User: A tryptophan lies beside a strongly acidic stretch of helix on this target, a CsbD-like domain-containing protein from Chloroflexota. The binder is an antibody Fv.

Target: MNYDILRDKWDQVQGELMKWWERLNDDDLQRIDGSSDELARLLQERYGYSQQEALFQIDEFLEKTEAKLHLLQQQR

Starting Fv: VH: EVKLDETGGGLVQPGRPMKLSCVASGFEFSKFRMNWVRQSPEKGLEWVAQIWPKESNGETYYSDSVKGRFTISRDDSKSSVYLQMNNLRAEDMGIYYCTSTRSSITYWGQGTLVTVSA VL: DVVMTQTPLSLPVSLGDQASISCRSSQSLVDLIGITRLHWYLQKPGQSPKLLIYKLSNRASGVPDRFSGSGSGTDFTLKISRVEAEDLGVYFCSQTLILLVTFGGGTKLEIK

Predicted structure:
């Protein structure tokens, strides 16, 4: 199964992604283009993370971002 | 071996403050989110507060039942997390666990009992 | 807030039986990349809770393969294929999709 919801919500999360990982630039964002696999690869390249740590970072980013998106939906 | 040691519990009168401490060892403390979770017979397990790593801006979060009364803090140099509890109420009574999180609550302390009684 | 509802509250068993514990969430626990953020804990008598299963179906370190987790976005099941005495205690589900972590009310696995 090749299901990646991040691609579906890419516009909503890009700003949060840049705040979370300051070493990522606009070209990196275009490469990622909603792909969680590509995000994990770039985190390893830019931050020297192991694969496991990159996955932990993505987990934590998603938990924070899900909360922000949930709150924004409730305020509408 | 991972170890989370809570201290500071005991008997306290309603309206009074109490401060809990937790000292951690056996893992890279500065990378973990730290939580306080309490347990009572009436309400079961309740998450109370969470503090994120300093590198993630050290953000704090509170359950609505304690917001404004409780403050979580951490000191990475001492591998410690604290819970300042002000204006304690009967409904705050329970066992308070220090916990640590990367993807889920991974490690739990043994708990410290907080009793609120007139 | 995400409400977590467990059934049954008490599950009496004989050693060697299969056991199933149910957990239901008030909303989907599937995150932005399709991972279900549902976890299970076991609290043995006199002990603090310990992580048993994380992200729906992954066993924590040292957890025997007789424990399995499964489910959909809102309905989850923990199965124990052959209950042993060390499995007795209270099982809790929890969610970490929404920052206000919430727990189910617990299911006590006990001897008939």

How does the Fv sit at the outset?

Reply: All structures and binding changes here are computed by a predictive model, not measured. Numbering runs sequentially along each chain; binder residues carry VH or VL, and the rest are the target's.

VH Trp52 rests on that tryptophan, Trp20. VH Arg33, VH Arg102, VL Arg37 and VL Lys55 pair with the acids Glu53, Asp59, Glu60 and Glu63, while CDR-L1 lies against Leu62 and its neighbours. Each variant is compared with the baseline, the best design so far.

User: Characterise the binding outcome of VL I33F.

Reply: Improved binding is predicted. In CDR-L1, isoleucine touches Ser36 and Leu62; phenylalanine also reaches Gly34, Ser35, Leu39 and Ile58. The ring's wider nonpolar surface probably outweighs the losses elsewhere, including the salt bridge from VH Arg33 to Glu60. This variant becomes the baseline.

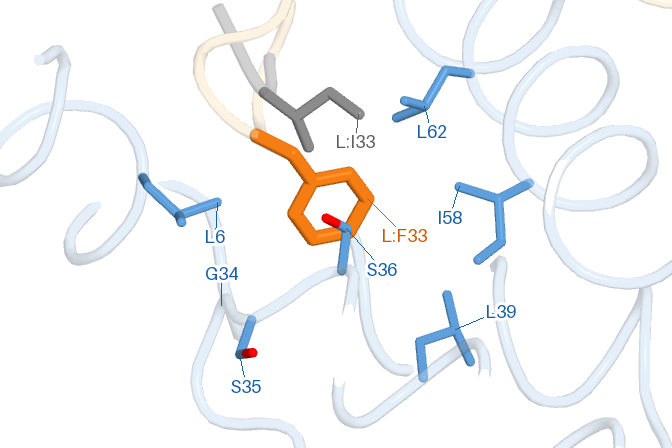
VL I33F near Ser36, Leu39, Ile58 and Leu62, with the old side chain gray, the new one orange and target residues blue. Dashes in these pictures mark polar contacts in a single prediction; only those that persist from model to model count as bonds in the text.

User: What is the expected outcome of VH R102Y, VL D31S and VL L32F together?

Reply: Probably improved binding, with a shifted pose. In CDR-H3, VH Tyr102 trades salt bridges with Glu53 and Glu60 for packing on both and hydrogen bonds to Glu53 and Gln57, keeping contact with Phe56. VL Ser31 hydrogen-bonds to Glu66, where aspartate lay against Leu62. VL Phe32 leaves Leu6 and Leu62 and picks up Gln12 and Val13. No single substitution can take the credit, and all three carry forward.

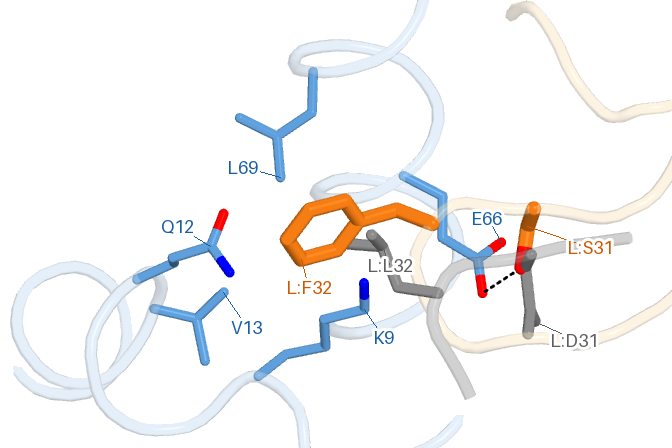
VL L32F and VL D31S near Lys9, Gln12, Val13, Glu66 and Leu69, with the old binder laid onto the new pose.

User: Is VL F33S an improvement over the baseline?

Reply: No, it's predicted to be on par. The ring now lies among Ile5, Lys9, Val13, Leu62, Thr65 and Glu66. Serine instead touches Tyr3 and hydrogen-bonds to Glu66 and the Leu6 backbone, while VL Phe32 reaches His70 and Gln73. These gains may offset the lost packing. Phenylalanine stays.

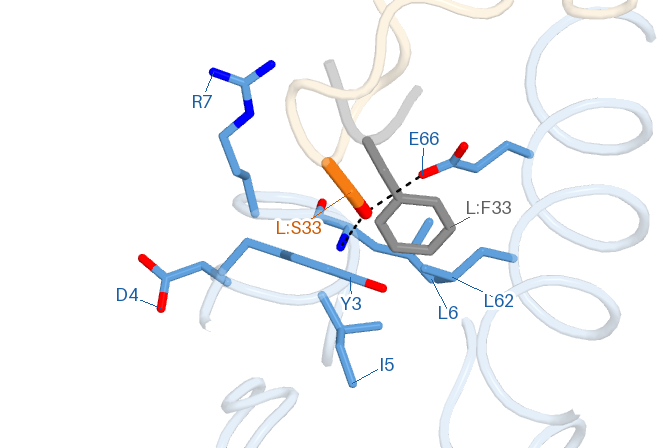
VL F33S near Tyr3, Leu6, Leu62 and Glu66.

User: Would VL F33L bind less well than the baseline?

Reply: Yes, less well in the model. Leucine retains only Ile5 and Leu62. It seems to fall short by offering neither the ring's reach nor serine's hydrogen bonds.

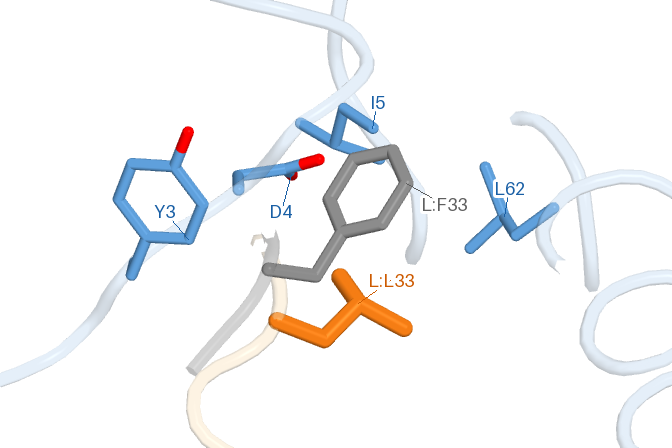
VL F33L near Ile5 and Leu62, with the old binder laid onto the new pose.

User: Is VL I98W a stronger binder than the baseline?

Reply: Yes, it's predicted to be stronger. This CDR-L3 isoleucine touches only His70. Tryptophan spreads across Glu66, Ala67 and His70 and hydrogen-bonds to the histidine. A broad ring with a polar NH plausibly suits this partly polar surface, although VL Arg37 loses its salt bridge to Asp59. The substitution joins the baseline.

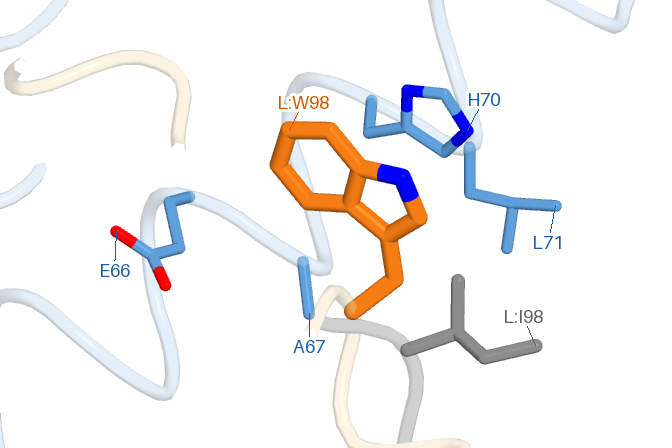
VL I98W beside Glu66, Ala67 and His70.

User: Would VH Y102W be preferred for engaging the target?

Reply: No, the baseline is expected to bind better. Tryptophan keeps Phe56 but gives up tyrosine's packing on Glu53 and Glu60 and its hydrogen bonds to Glu53 and Gln57. The hydroxyl and the fit of the smaller ring probably matter here.

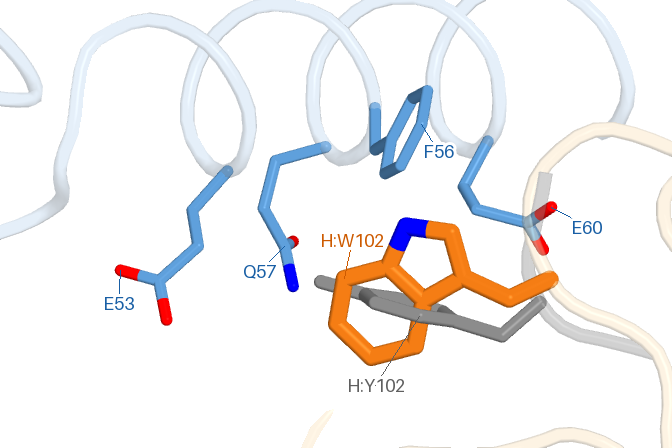
VH Y102W near Glu53, Phe56, Gln57 and Glu60.

User: Characterise the binding outcome of VH R33Y.

Reply: Greatly impaired binding is predicted. The CDR-H1 arginine forms salt bridges with Glu60 and Glu63, whereas tyrosine just rests on Lys64. VH Trp52 also leaves Trp20, and the pairings of VH Glu59 with Lys64 and VL Arg37 with Glu63 break. The positive charge appears to anchor its whole neighbourhood.

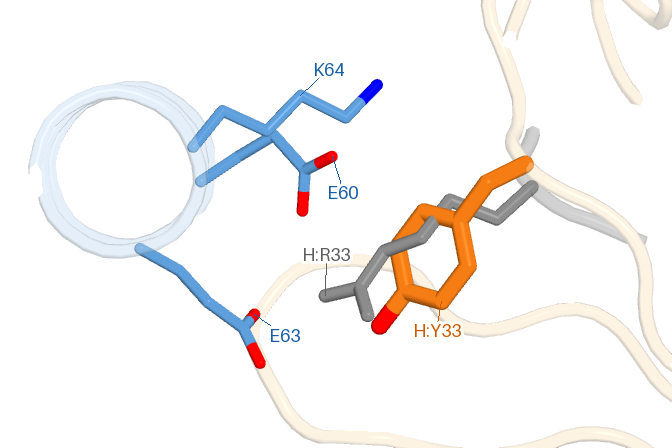
VH R33Y near Glu60, Glu63 and Lys64, with the old binder laid onto the new pose.

User: What is the expected outcome of VL R37D?

Reply: Probably diminished binding. This CDR-L1 arginine pairs with Glu63 and Glu66, so aspartate puts a negative charge beside them, likely replacing attraction with repulsion. VL Lys55 switches from Asp59 to Glu63, which VH Arg33 loses.

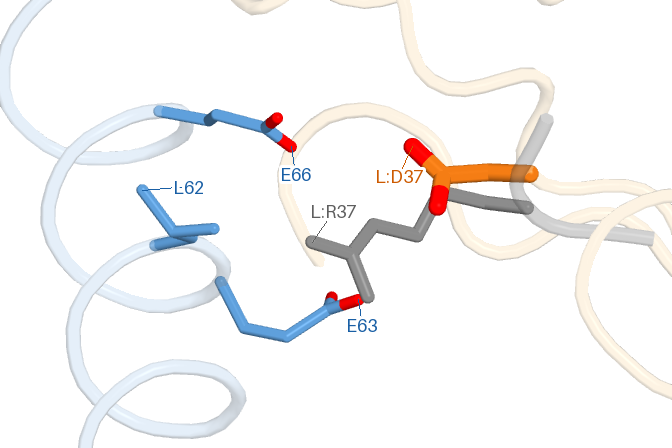
VL R37D near Leu62, Glu63 and Glu66.

User: Is the variant with VH K31E, VL S31N and VL L99D an improvement?

Reply: No, it's a large predicted step backward. In the baseline, VH Lys31 pairs with Glu53, VL Ser31 hydrogen-bonds to Glu66, and VL Leu99 lies on Glu63, Lys64 and Ala67. The model cannot place the variant reliably, so its contacts are unknown. Adding acids opposite an acidic face is a plausible cause, but the substitutions can't be separated.

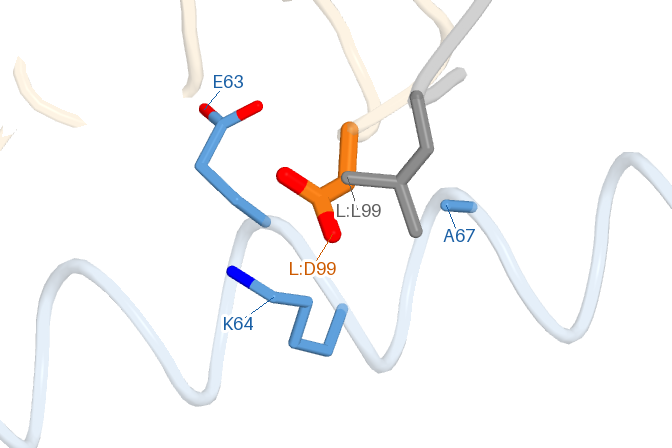
VL L99D near Glu63, Lys64 and Ala67.

User: Would VH T101I, VH S104E and VL R37I together bind less well?

Reply: Yes, far less well by prediction. In CDR-H3, VH Thr101 only grazes Glu60, as VH Ser104 does Phe56. None of the new side chains holds a lasting contact, so the salt bridges of VL Arg37 disappear, and VL Trp98 loses its hydrogen bond to His70. Removing the arginine likely contributes, though its share is unknown.

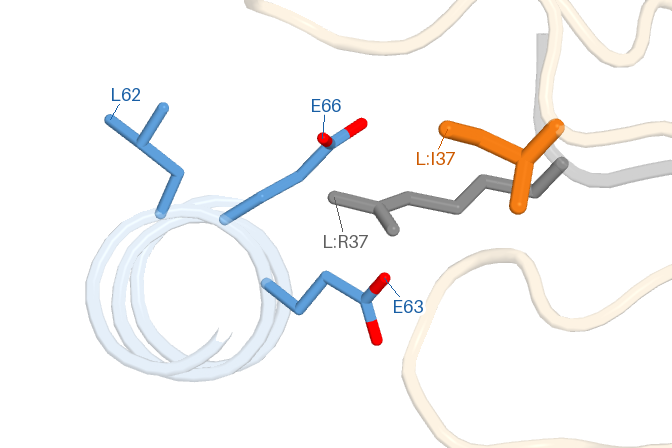
VL R37I near Leu62, Glu63 and Glu66.

User: Is the variant with VH S56A, VL F32L and VL F33D a stronger binder?

Reply: No, it's modelled as much weaker, and the pose moves. In CDR-H2, VH Ala56 touches Trp20, where serine made a backbone hydrogen bond to Lys64. VL Leu32 contacts Ile5 and Glu66 but loses Lys9, Gln12 and Leu69. VL Asp33 holds only Ile5, and VL Ser31 and VL Arg37 no longer bond to Glu66. Losing both rings may loosen CDR-L1, but no one substitution can be blamed.

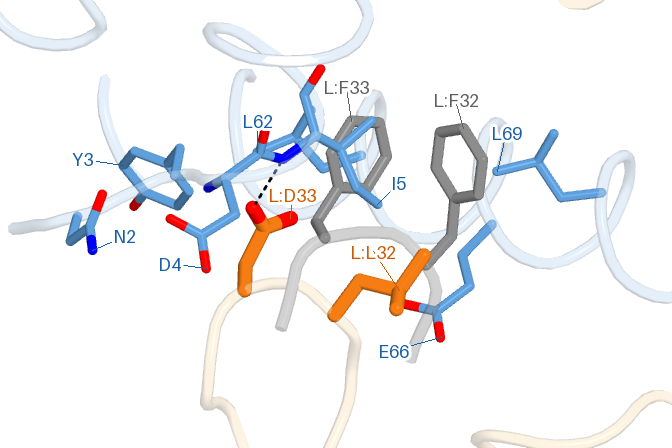
VL F33D and VL F32L near Ile5, Leu62, Glu66 and Leu69.

User: Would VH R33S be preferred over the baseline?

Reply: No, the baseline is predicted to bind far better. Serine hydrogen-bonds to Glu60 and Lys64 but cannot replace the salt bridges to Glu60 and Glu63. As with tyrosine, VH Trp52 leaves Trp20 and VH Glu59 loses its pairing with Lys64. Small and large neutral residues both fall short, which points to arginine's charge and reach.

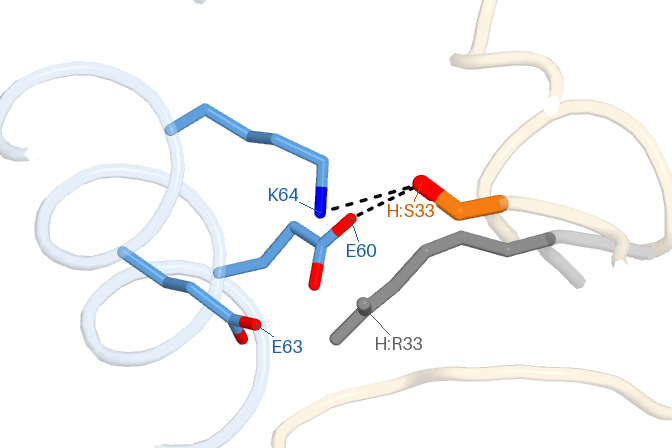
VH R33S near Glu60, Glu63 and Lys64.

User: Characterise the binding outcome of VH I105P.

Reply: Impaired binding is predicted. Isoleucine lies against Phe56, while proline makes no consistent contact. That removes a nonpolar pairing, and proline may also constrain the CDR-H3 backbone.

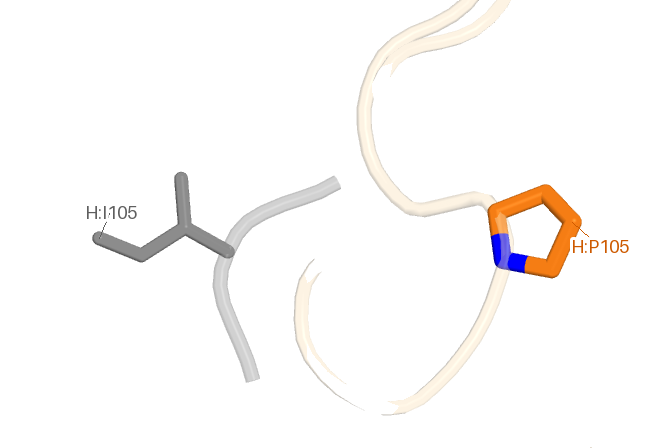
VH I105P, with the old binder laid onto the new pose and no target residue close enough to draw.

User: What is the expected outcome of VH S104Y?

Reply: Probably diminished binding. Serine only brushes Phe56, tyrosine finds no stable partner, and VL Arg37 regains its salt bridge to Asp59. These contacts don't explain the decline.

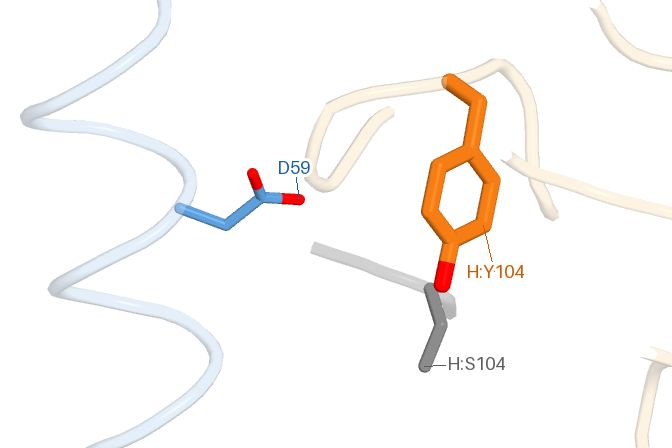
VH S104Y near Asp59.

User: Is VH W52N an improvement over the baseline?

Reply: No, the prediction is a major step backward. The CDR-H2 tryptophan lies against Trp20 and Lys64, and with asparagine no dependable pose emerges. A small amide presumably cannot replace the broad surface that meets the target's ring and the lysine's aliphatic stem.

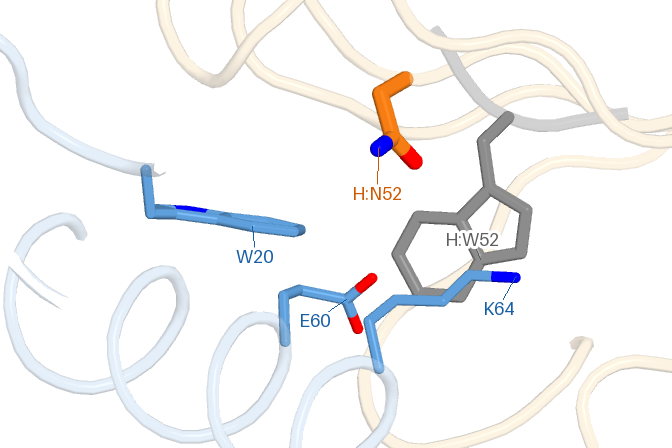
VH W52N near Trp20, Glu60 and Lys64.

User: Would VL R37N bind less well than the baseline?

Reply: Yes, it's expected to bind less well. Asparagine hardly reaches Glu63 and Glu66, arginine's salt-bridge partners, and VL Trp98 loses its hydrogen bond to His70. Since a neutral residue also does worse, avoiding repulsion seems insufficient without a long, positive side chain.

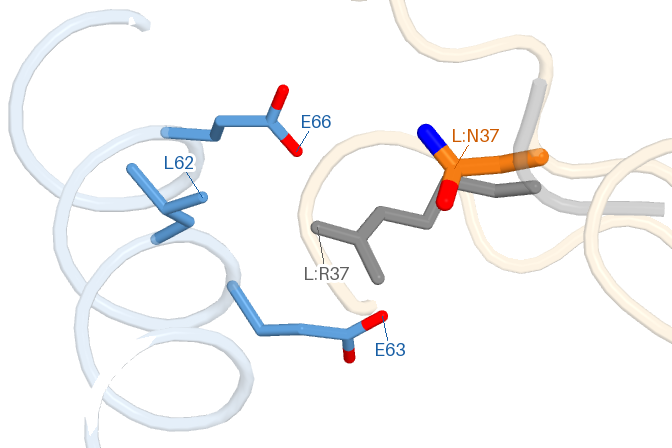
VL R37N near Leu62, Glu63 and Glu66.

User: Is VH S103N a stronger binder than the baseline?

Reply: No, weaker according to the model. Both serine and asparagine sit against Phe56 and Asp59, hydrogen-bond to Asp59 and make a backbone hydrogen bond to Glu60. The contacts leave the difference unexplained.

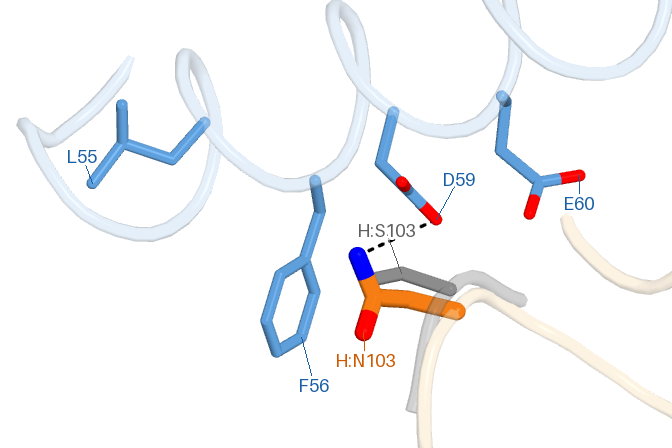
VH S103N near Phe56, Asp59 and Glu60.

User: Which design comes out best overall?

Reply: The one carrying VH R102Y with VL D31S, L32F, I33F and I98W. Its predicted binding is far better than that of the starting Fv, and confidence in the modelled interface is moderate.

Final Fv: VH: EVKLDETGGGLVQPGRPMKLSCVASGFEFSKFRMNWVRQSPEKGLEWVAQIWPKESNGETYYSDSVKGRFTISRDDSKSSVYLQMNNLRAEDMGIYYCTSTYSSITYWGQGTLVTVSA VL: DVVMTQTPLSLPVSLGDQASISCRSSQSLVSFFGITRLHWYLQKPGQSPKLLIYKLSNRASGVPDRFSGSGSGTDFTLKISRVEAEDLGVYFCSQTLWLLVTFGGGTKLEIK

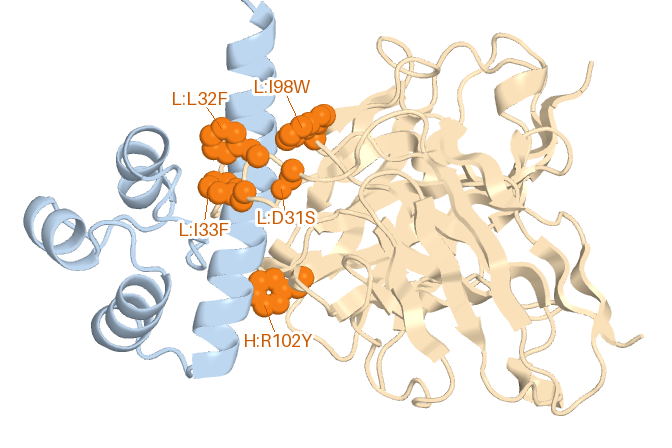
The whole final complex, with the target pale blue, the binder pale orange and side chains that differ from the start as orange spheres.

User: What does this target want from a binder?

Reply: The predictions favor long, positive side chains facing the acidic helix: VH Arg33 for Glu60 and Glu63, and VL Arg37 for Glu63 and Glu66. Around these they favor rings, with VH Trp52 on Trp20 and Lys64, VH Tyr102 by Glu53, Phe56 and Gln57, and VL Trp98 on Ala67 and His70. VL position 33 suits phenylalanine or a hydrogen-bonding serine better than leucine. VL Ser31 and VL Phe32 belong to the best design, though their separate worth is untested. In CDR-H3, VH Ser103 and VH Ser104 are best left small, with VH Ile105 against Phe56.

The predictions disfavor replacing VH Arg33 or VL Arg37 with neutral residues, placing an acid opposite Glu63 and Glu66, shrinking VH Trp52, and enlarging VH Tyr102 at the cost of its hydrogen bonds.